The site on this target poses a problem of mixed chemistry. Nonpolar side chains from its helices and a neighbouring loop lie beside acidic and basic ones, so a binder has to cover an oily surface while accommodating the charges along it. The target is restriction endonuclease subunit S from Stutzerimonas stutzeri, or possibly one domain of it.

Target sequence: MKGVAVHQLLTGQARLPGFGGEWEMKRLGDVARFFKGKGLPKSALVLGGAQPCIHYGELFTQYGERIMRTLSQTDWVDGCVFSEEGDVLMPTSDVTPRGLAKASCILSGGVVVGGDILIIRLDKSIDGTFLSYIIRYQEEQVLSLVTGSTVYHLYASDMKNFKFYAPPTIEEQKAIVEVLSDVDDELAALEARRDKACQLKQGMMQELLTGRIRLTNQGA

Starting minibinder, 86 residues: DEERRRFARRLRGRIVLGAIVERLLSSLPPEERDELQRLLEEQFPSSARRVLSLSDDDDDDDDEFRELLEEAAEDFYAIHDRFRAR

Folding the sequences together gives this model.
């Protein structure tokens, strides 16, 4: 869990200034239509391909709550399924159930969506990135909806019963998303800066040791 | 909107610093976490205190806030690194 403040924002216990009204419980099946991605074997991923795409494996490791840029391309378009802006994507099977609570909102339409991906297409009352934060935050509810014993599955019929509270306006949902996405961006930047400093230290130590070792072990 | 922006900045600072501390504690075996937490509380950086105590009257721009946040993160990292070196 990301801490008390995140919990309070995603439950409406703390409100950003300028917003009011009661948060309302929503059932996902009442505010969304469901589709599945199709095809796109891993071998169809081609560097520099004509069409942006998402392979289901990428949802586990490559994307967070927002997909601003796709990492993969393909020339495979026969019978494919395309994203619409604001679609929420989830993997539909995994050997571990926690992998299935990986929701990502794609911000671009026209992206090829591969097989084993559930597409949640929301009506105008719910922001897709907000839903992605909610789904990942409410991991235990997602786990209660999965089925299986060796390979776990998440079906549209199960996700239709996902329940969550949402603020009454899309504007508040977007404002919450902005705060949370800014936090995520800042954390990523701080981590990258720390990693760079560590690499520099290691590189400087390695030059000292190589130079010292070279002077004592020259010609080895 | 101005009030919302200042509120969001303070909220962002609390969440980021809390996440950093949580990550540092989680990098340790459970038996060491209480000791590091006590040390972080005892040597709580003044930079982190400044991030958490920003008032509505502060007219900081985003670059100054980001620099203060970076300083606070580095101060937490330094305490953690000294703890690990013991």
């Amino acid at each position: 869990m990301k801490g008390v403040a995140v919990h309070q924002l995603l439950t409406g216990q703390a409100r950003l200034p300028g917003f009011g009204g009661e948060w309302e419980m929503k059932r996902l099946g009442d505010v969304a239509r469901f589709f599945k991605g199709k095809g796109l074997p891993k071998s169809a991923l081609v560097l520099g391909g004509a069409q942006p795409c998402i392979h289901y494996g990428e949802l586990f490791t490559q994307y967070g709550e927002r997909i601003m840029r796709t990492l993969s391309q393909t020339d495979w378009v026969d019978g494919c399924v395309f994203s619409e802006e604001g679609d929420v994507l989830m993997p539909t099977s995994d050997v571990t159930p926690r992998g299935l609570a990986k929701a990502s909102c794609i911000l671009s339409g026209g992206v090829v969506v591969g097989g084993d991906i559930l597409i949640i297409r929301l009506d105008k009352s719910i922001d897709g990135t907000f839903l992605s934060y909610i789904i990942r935050y409410q991991e235990e509810q997602v786990l209660s909806l999965v089925t299986g014993s060796t390979v776990y599955h998440l079906y549209a019929s199960d996700m239709k019963n996902f329940k969550f509270y949402a603020p009454p306006t899309i504007e508040e949902q977007k404002a919450i998303v902005e705060v949370l996405s800014d936090v995520d961006d800042e954390l990523a930047a701080l981590e990258a800066r720390r990693d760079k400093a560590c690499q520099l230290k290691q590189g400087m130590m390695q030059e000292l040791l190589t130079g010292r070792i070279r002077l004592t072990n020259q010609g080895a | 909107d101005e009030e919302r922006r200042r509120f969001a900045r303070r909220l962002r600072g609390r969440i980021v610093l809390g996440a950093i501390v949580e990550r540092l504690l989680s990098s340790l075996p459970p038996e060491e976490r209480d000791e590091l937490q006590r040390l972080l509380e005892e040597q709580f950086p003044s930079s982190a205190r400044r991030v958490l105590s920003l008032s509505d009257d502060d007219d900081d721009d985003d670059d100054e806030f980001r620099e203060l946040l970076e300083e606070a993160a580095e101060d937490f990292y330094a305490i953690h690194d000294r703890f690990r070196a013991r």

All structures and binding effects here come from computation, and nothing has been measured. The binder meets the target with helices 1 and 4. Every substitution is in the binder, and each variant is compared with the working design, the best one up to that point.

## Position 19

Problem: What does A19T, in helix 1, do to the starting design?

Solution: Predicted affinity rises. Threonine rests against target L187, as alanine does, while binder R23 loses its contact with that leucine. The branched side chain may fit more snugly, though the contacts alone do not explain the gain. A19T enters the working design.

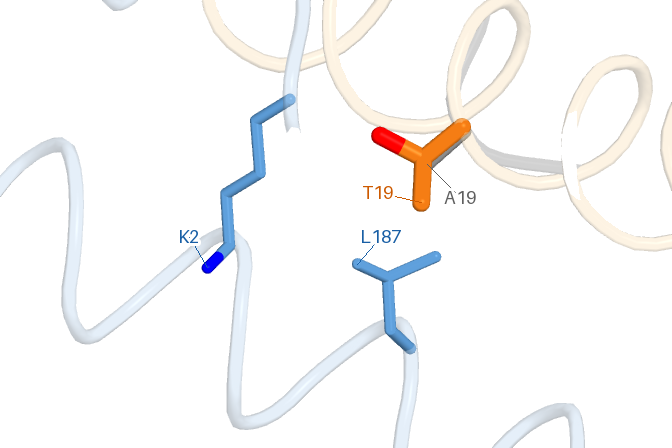
A19T near target K2 and L187, with the old side chain gray, the new one orange and target residues blue. Only one of the repeated predictions is pictured each time, with dashes for its possible hydrogen bonds; the discussion ignores those that don't recur across predictions.

## Position 74

Problem: How does E74F, an aromatic ring for an acid in helix 4, fare?

Solution: Computed binding goes up sharply. Glutamate forms a salt bridge with target R193, whereas phenylalanine lies against both R193 and R194. Binder V16 also gains contact with target E186. Arginine's hydrocarbon stem and flat charged tip can both accommodate a ring, and covering them is probably worth more than an exposed ion pair. E74F is kept.

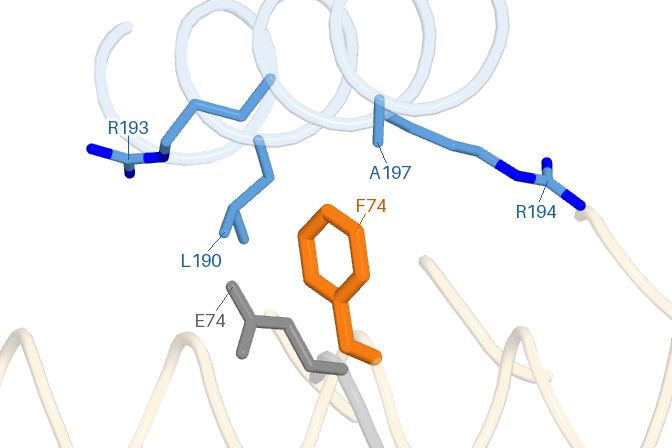
E74F with target L190, R193, R194 and A197.

## Position 8

Problem: What follows from lengthening a helix 1 side chain with A8M?

Solution: The variant is a poorer predicted binder. Alanine only grazes target V179, while methionine presses against V179 and L16, and binder L11 reaches V179 too. However, binder E3, F7 and V16 lose touch with target P17, L16 and L187, respectively. The added bulk seems to shift the helix, so A8 stays.

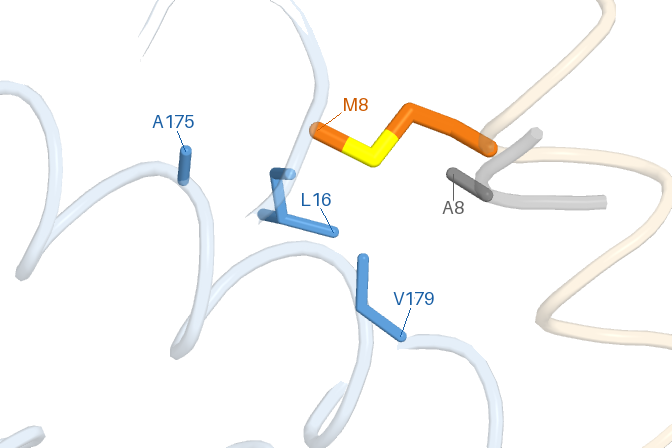
A8M with target L16, A175 and V179.

## Position 4

Problem: What happens with R4L, near the start of helix 1?

Solution: Predicted affinity holds roughly level. Arginine hydrogen-bonds to the backbone of target P17 and leans on F19, while leucine meets target L16 instead. Binder L11 gains target V179, and binder T19 loses target K2. These exchanges appear to cancel, and the working design keeps R4 for now.

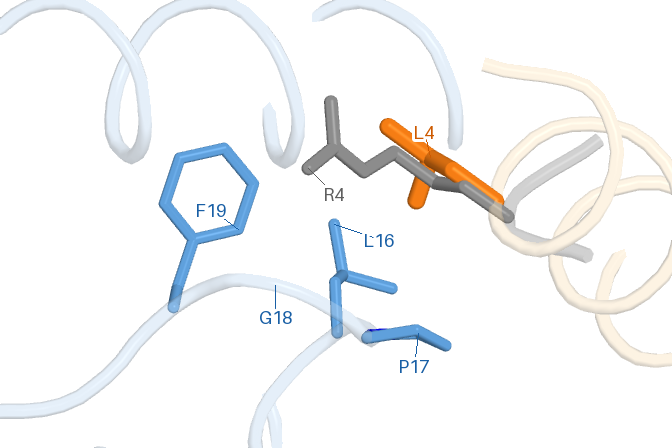
R4L with target L16, P17, G18 and F19.

## Position 15

Problem: How does the interface respond to I15R, midway along helix 1?

Solution: The substitution is predicted to be very harmful. Isoleucine nestles among target K2, A5, V6 and V183, and arginine retains only V183. Binder T19 loses K2, and new contacts from binder L11 and L52 do not compensate. A long, charged side chain probably cannot fill this largely nonpolar spot as a compact one does. I15 stays.

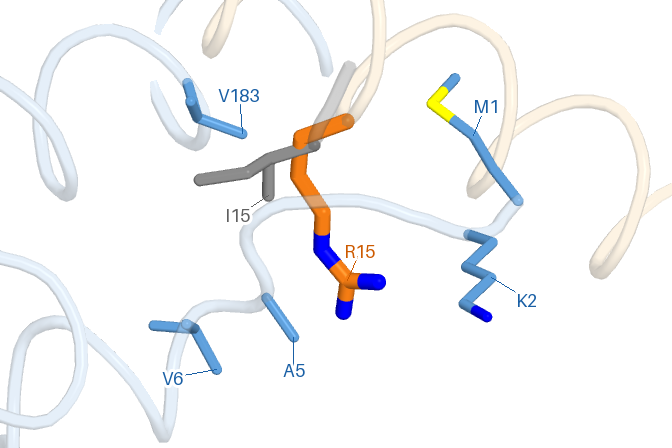
I15R with target M1, K2, A5, V6 and V183.

## Positions 4, 12, 70 and 80

Problem: What comes of combining R4L and R12K in helix 1 with E70H and H80Y in helix 4?

Solution: This variant is a better predicted binder. L4 again trades target P17 and F19 for L16. K12 keeps arginine's contacts with target D182 and V183, adds E186, and forms salt bridges with both acids. H70 still lies against target L190 and R193, but replaces the salt bridge to R193 with hydrogen bonds to E186 and R193. Y80, like the histidine before it, only brushes target R194. Elsewhere, binder R66 gains target E186, F74 gains L190, and T19 loses K2.

The richer polar network around E186 may account for the gain, but no single substitution can be credited, and R4L alone makes little difference. All four are carried forward.

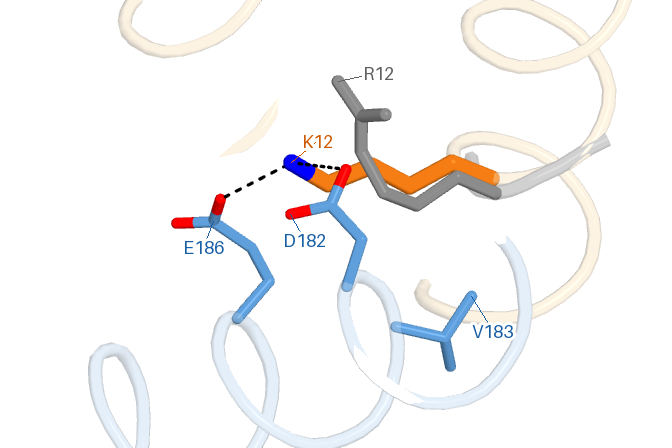
R12K with target D182, V183 and E186.

## Position 27

Problem: What is the effect of adding an acid to helix 1 with S27E?

Solution: Computed binding hardly moves. Serine has no lasting contact with the target. Glutamate forms a salt bridge with target R194, but binder D81 loses its own bridge to that arginine. One acid apparently just replaces another, and S27 is retained.

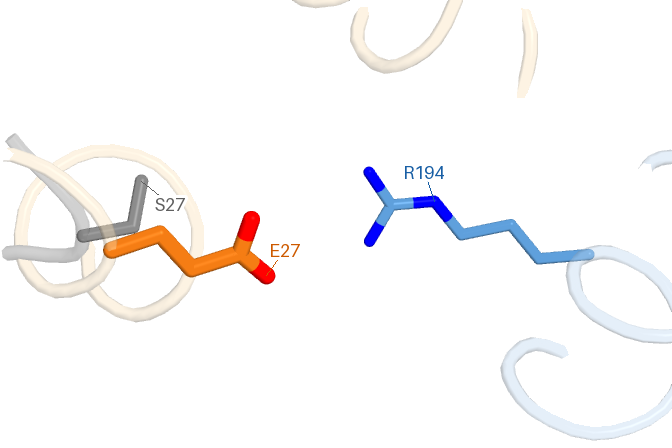
S27E with target R194.

## Position 7

Problem: What does trimming a helix 1 ring to a methyl group, F7A, do?

Solution: It is predicted to be harmless, though no improvement. Phenylalanine touches target L16 and P17, and alanine keeps only P17. The ring's contact with this loop seems to contribute little. The working design keeps F7.

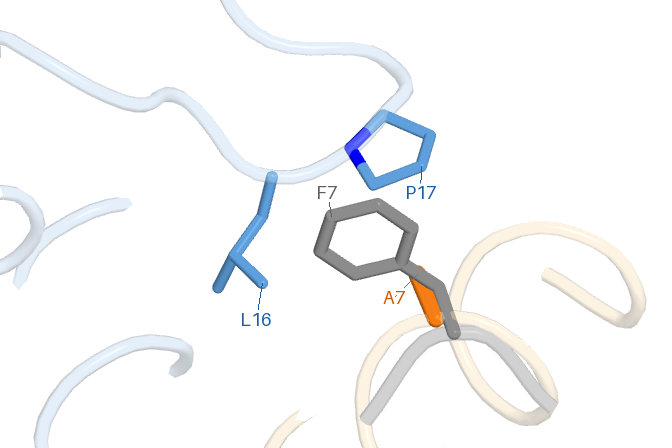
F7A with target L16 and P17.

## Position 73

Problem: How does A73Y, a ring for a methyl group in helix 4, turn out?

Solution: Predicted affinity falls steeply. Alanine sits against target L190, and tyrosine extends to E191 and R194 as well, while binder E67 gains a salt bridge with target R193. Yet binder K12 loses its bridge to D182, H70 its hydrogen bond to E186, and I20 its contact with L187. The ring probably wedges apart surfaces that alanine lets close. A73 stays.

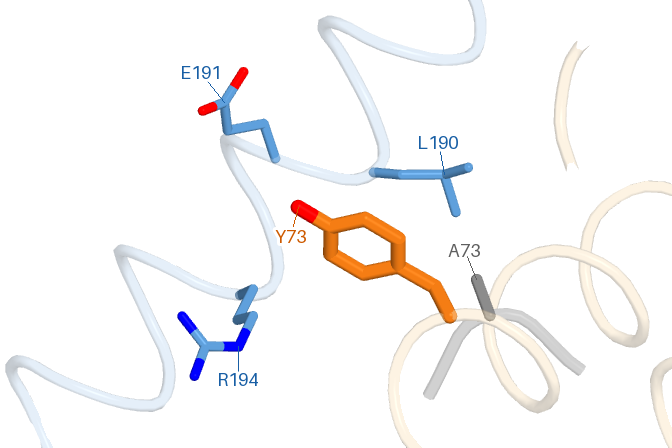
A73Y with target L190, E191 and R194.

## Positions 16, 70, 74 and 80

Problem: What results from V16K in helix 1 together with H70Q, F74D and Y80Q in helix 4?

Solution: Computed binding goes down sharply. The variant cannot be placed reliably on the target, so its contacts are unknown. In the working design, V16 covers target V183 and L187, H70 hydrogen-bonds to E186 and R193, F74 covers L190 and both arginines, and Y80 skims R194. Putting charges in place of V16 and F74 plausibly spoils nonpolar contact, but the four effects cannot be separated. None is kept.

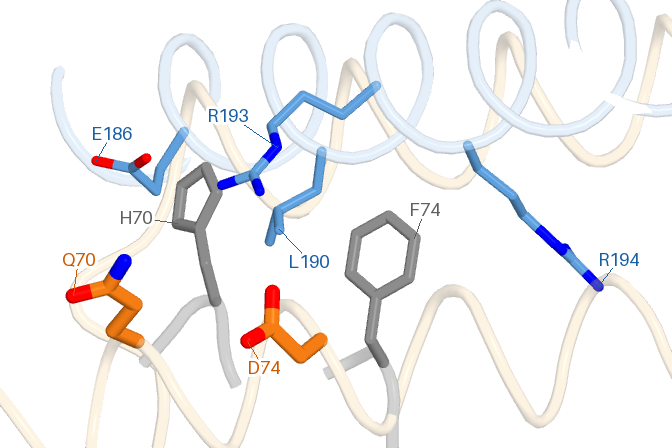
H70Q and F74D, laid onto the working design's pose, with target E186, L190, R193 and R194.

## Position 3

Problem: What does removing an acid from the start of helix 1, E3A, change?

Solution: Predicted affinity is essentially unchanged. Glutamate rests on target P17, which alanine scarcely reaches. This peripheral contact appears dispensable. The working design continues with E3.

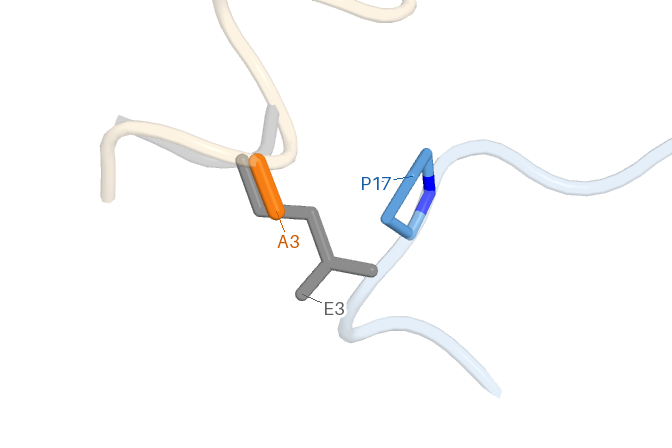
E3A with target P17.

## Position 25

Problem: How does L25I, a shift of the side chain's branch in helix 1, affect the design?

Solution: The variant is neither a better nor a poorer predicted binder. Neither residue makes sustained contact with the target. Binder F74 loses its contact with target L190, at no evident cost. L25 remains.

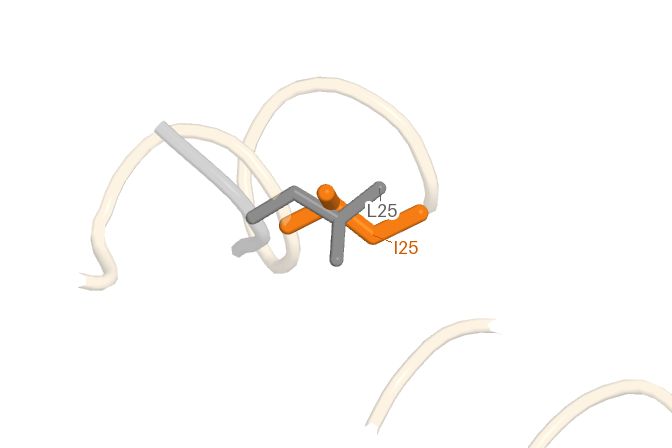
L25I, with no target residue near enough to draw.

## Positions 7, 11, 74 and 77

Problem: What do F7I and L11F in helix 1 do alongside F74Y and Y77N in helix 4?

Solution: The combination is predicted to be severely harmful, and no dependable bound arrangement emerges. In the working design, F7 meets target L16 and P17, L11 meets L9, F74 spans L190, R193 and R194, and Y77 lies on R194. Since position 7 tolerates alanine, suspicion falls more on crowding at 11, the added hydroxyl at 74 or the lost ring at 77. These remain guesses, and all four are dropped.

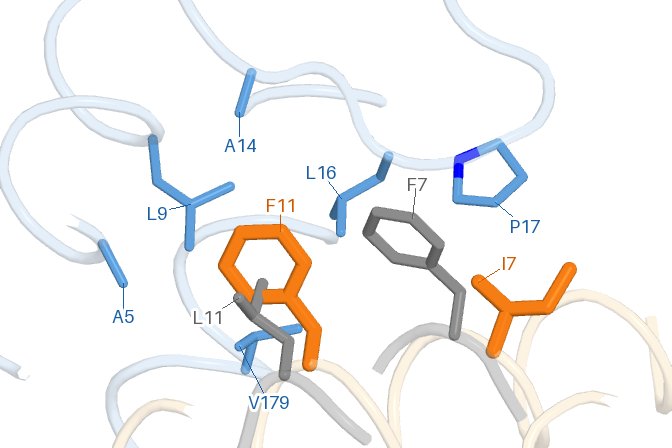
L11F and F7I with target A5, L9, A14, L16, P17 and V179.

## Position 2

Problem: What does reversing a charge at the tip of helix 1, E2R, accomplish?

Solution: Computed binding stays about where it is. Neither side chain engages the target consistently, which probably explains the indifference to charge. E2 is left in place.

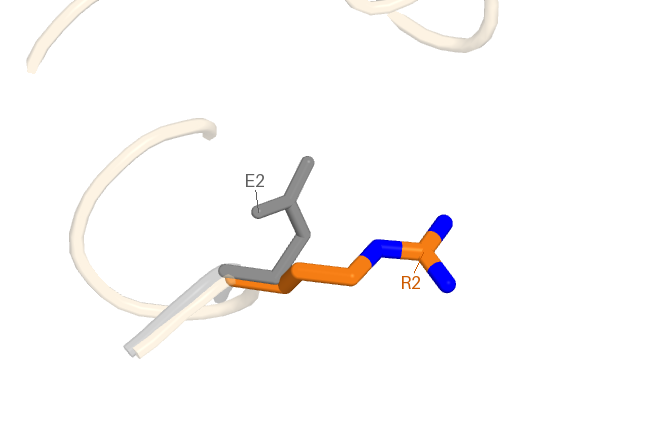
E2R, with no target residue within drawing range.

## Position 12

Problem: What happens when K12M takes a positive charge from helix 1?

Solution: Predicted affinity shows little change. Methionine keeps lysine's contacts with target D182, V183 and E186 but forms no salt bridges, and binder L69 loses contact with E186. A long side chain covering this surface seems to serve about as well with or without the charge. K12 stays.

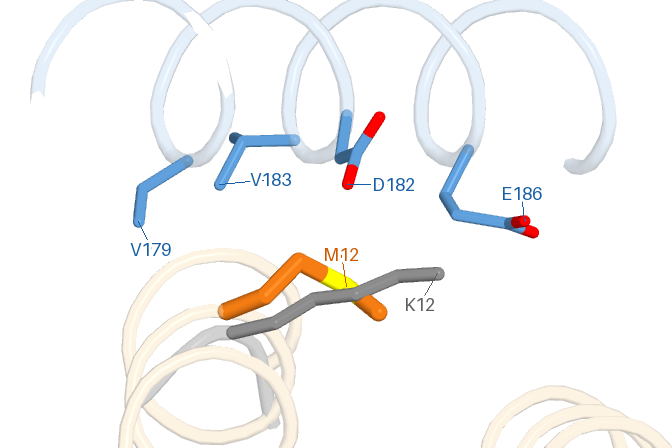
K12M with target V179, D182, V183 and E186.

## The final design

The best design carries R4L, R12K, A19T, E70H, E74F and H80Y. It is a far better predicted binder than the start, and its interface is modelled with confidence.

Final sequence: DEELRRFARRLKGRIVLGTIVERLLSSLPPEERDELQRLLEEQFPSSARRVLSLSDDDDDDDDEFRELLHEAAFDFYAIYDRFRAR

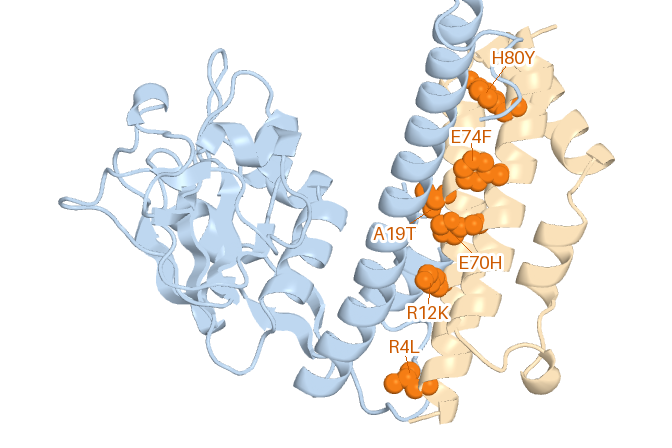
The final complex, with the target pale blue, the binder pale orange and side chains that differ from the start as orange spheres.

## What this target wants

The predictions favor close nonpolar contact along two binder helices. In helix 1, compact I15 suits target A5, V6 and V183, with V16 and T19 continuing the contact to L187. In helix 4, small A73 fits against target L190, and phenylalanine at 74, the largest predicted gain from a single substitution, covers R193 and R194. Binder L11, H70 and Y77 also line the interface, although none is tested alone.

Binder position 12 accepts a long side chain, charged or not, and positions 2, 3, 4, 7, 25 and 27 tolerate the substitutions tried. The predictions argue against arginine at 15 and added bulk at 8 or 73. A new contact or salt bridge is not enough by itself, because it can displace others that the interface already has.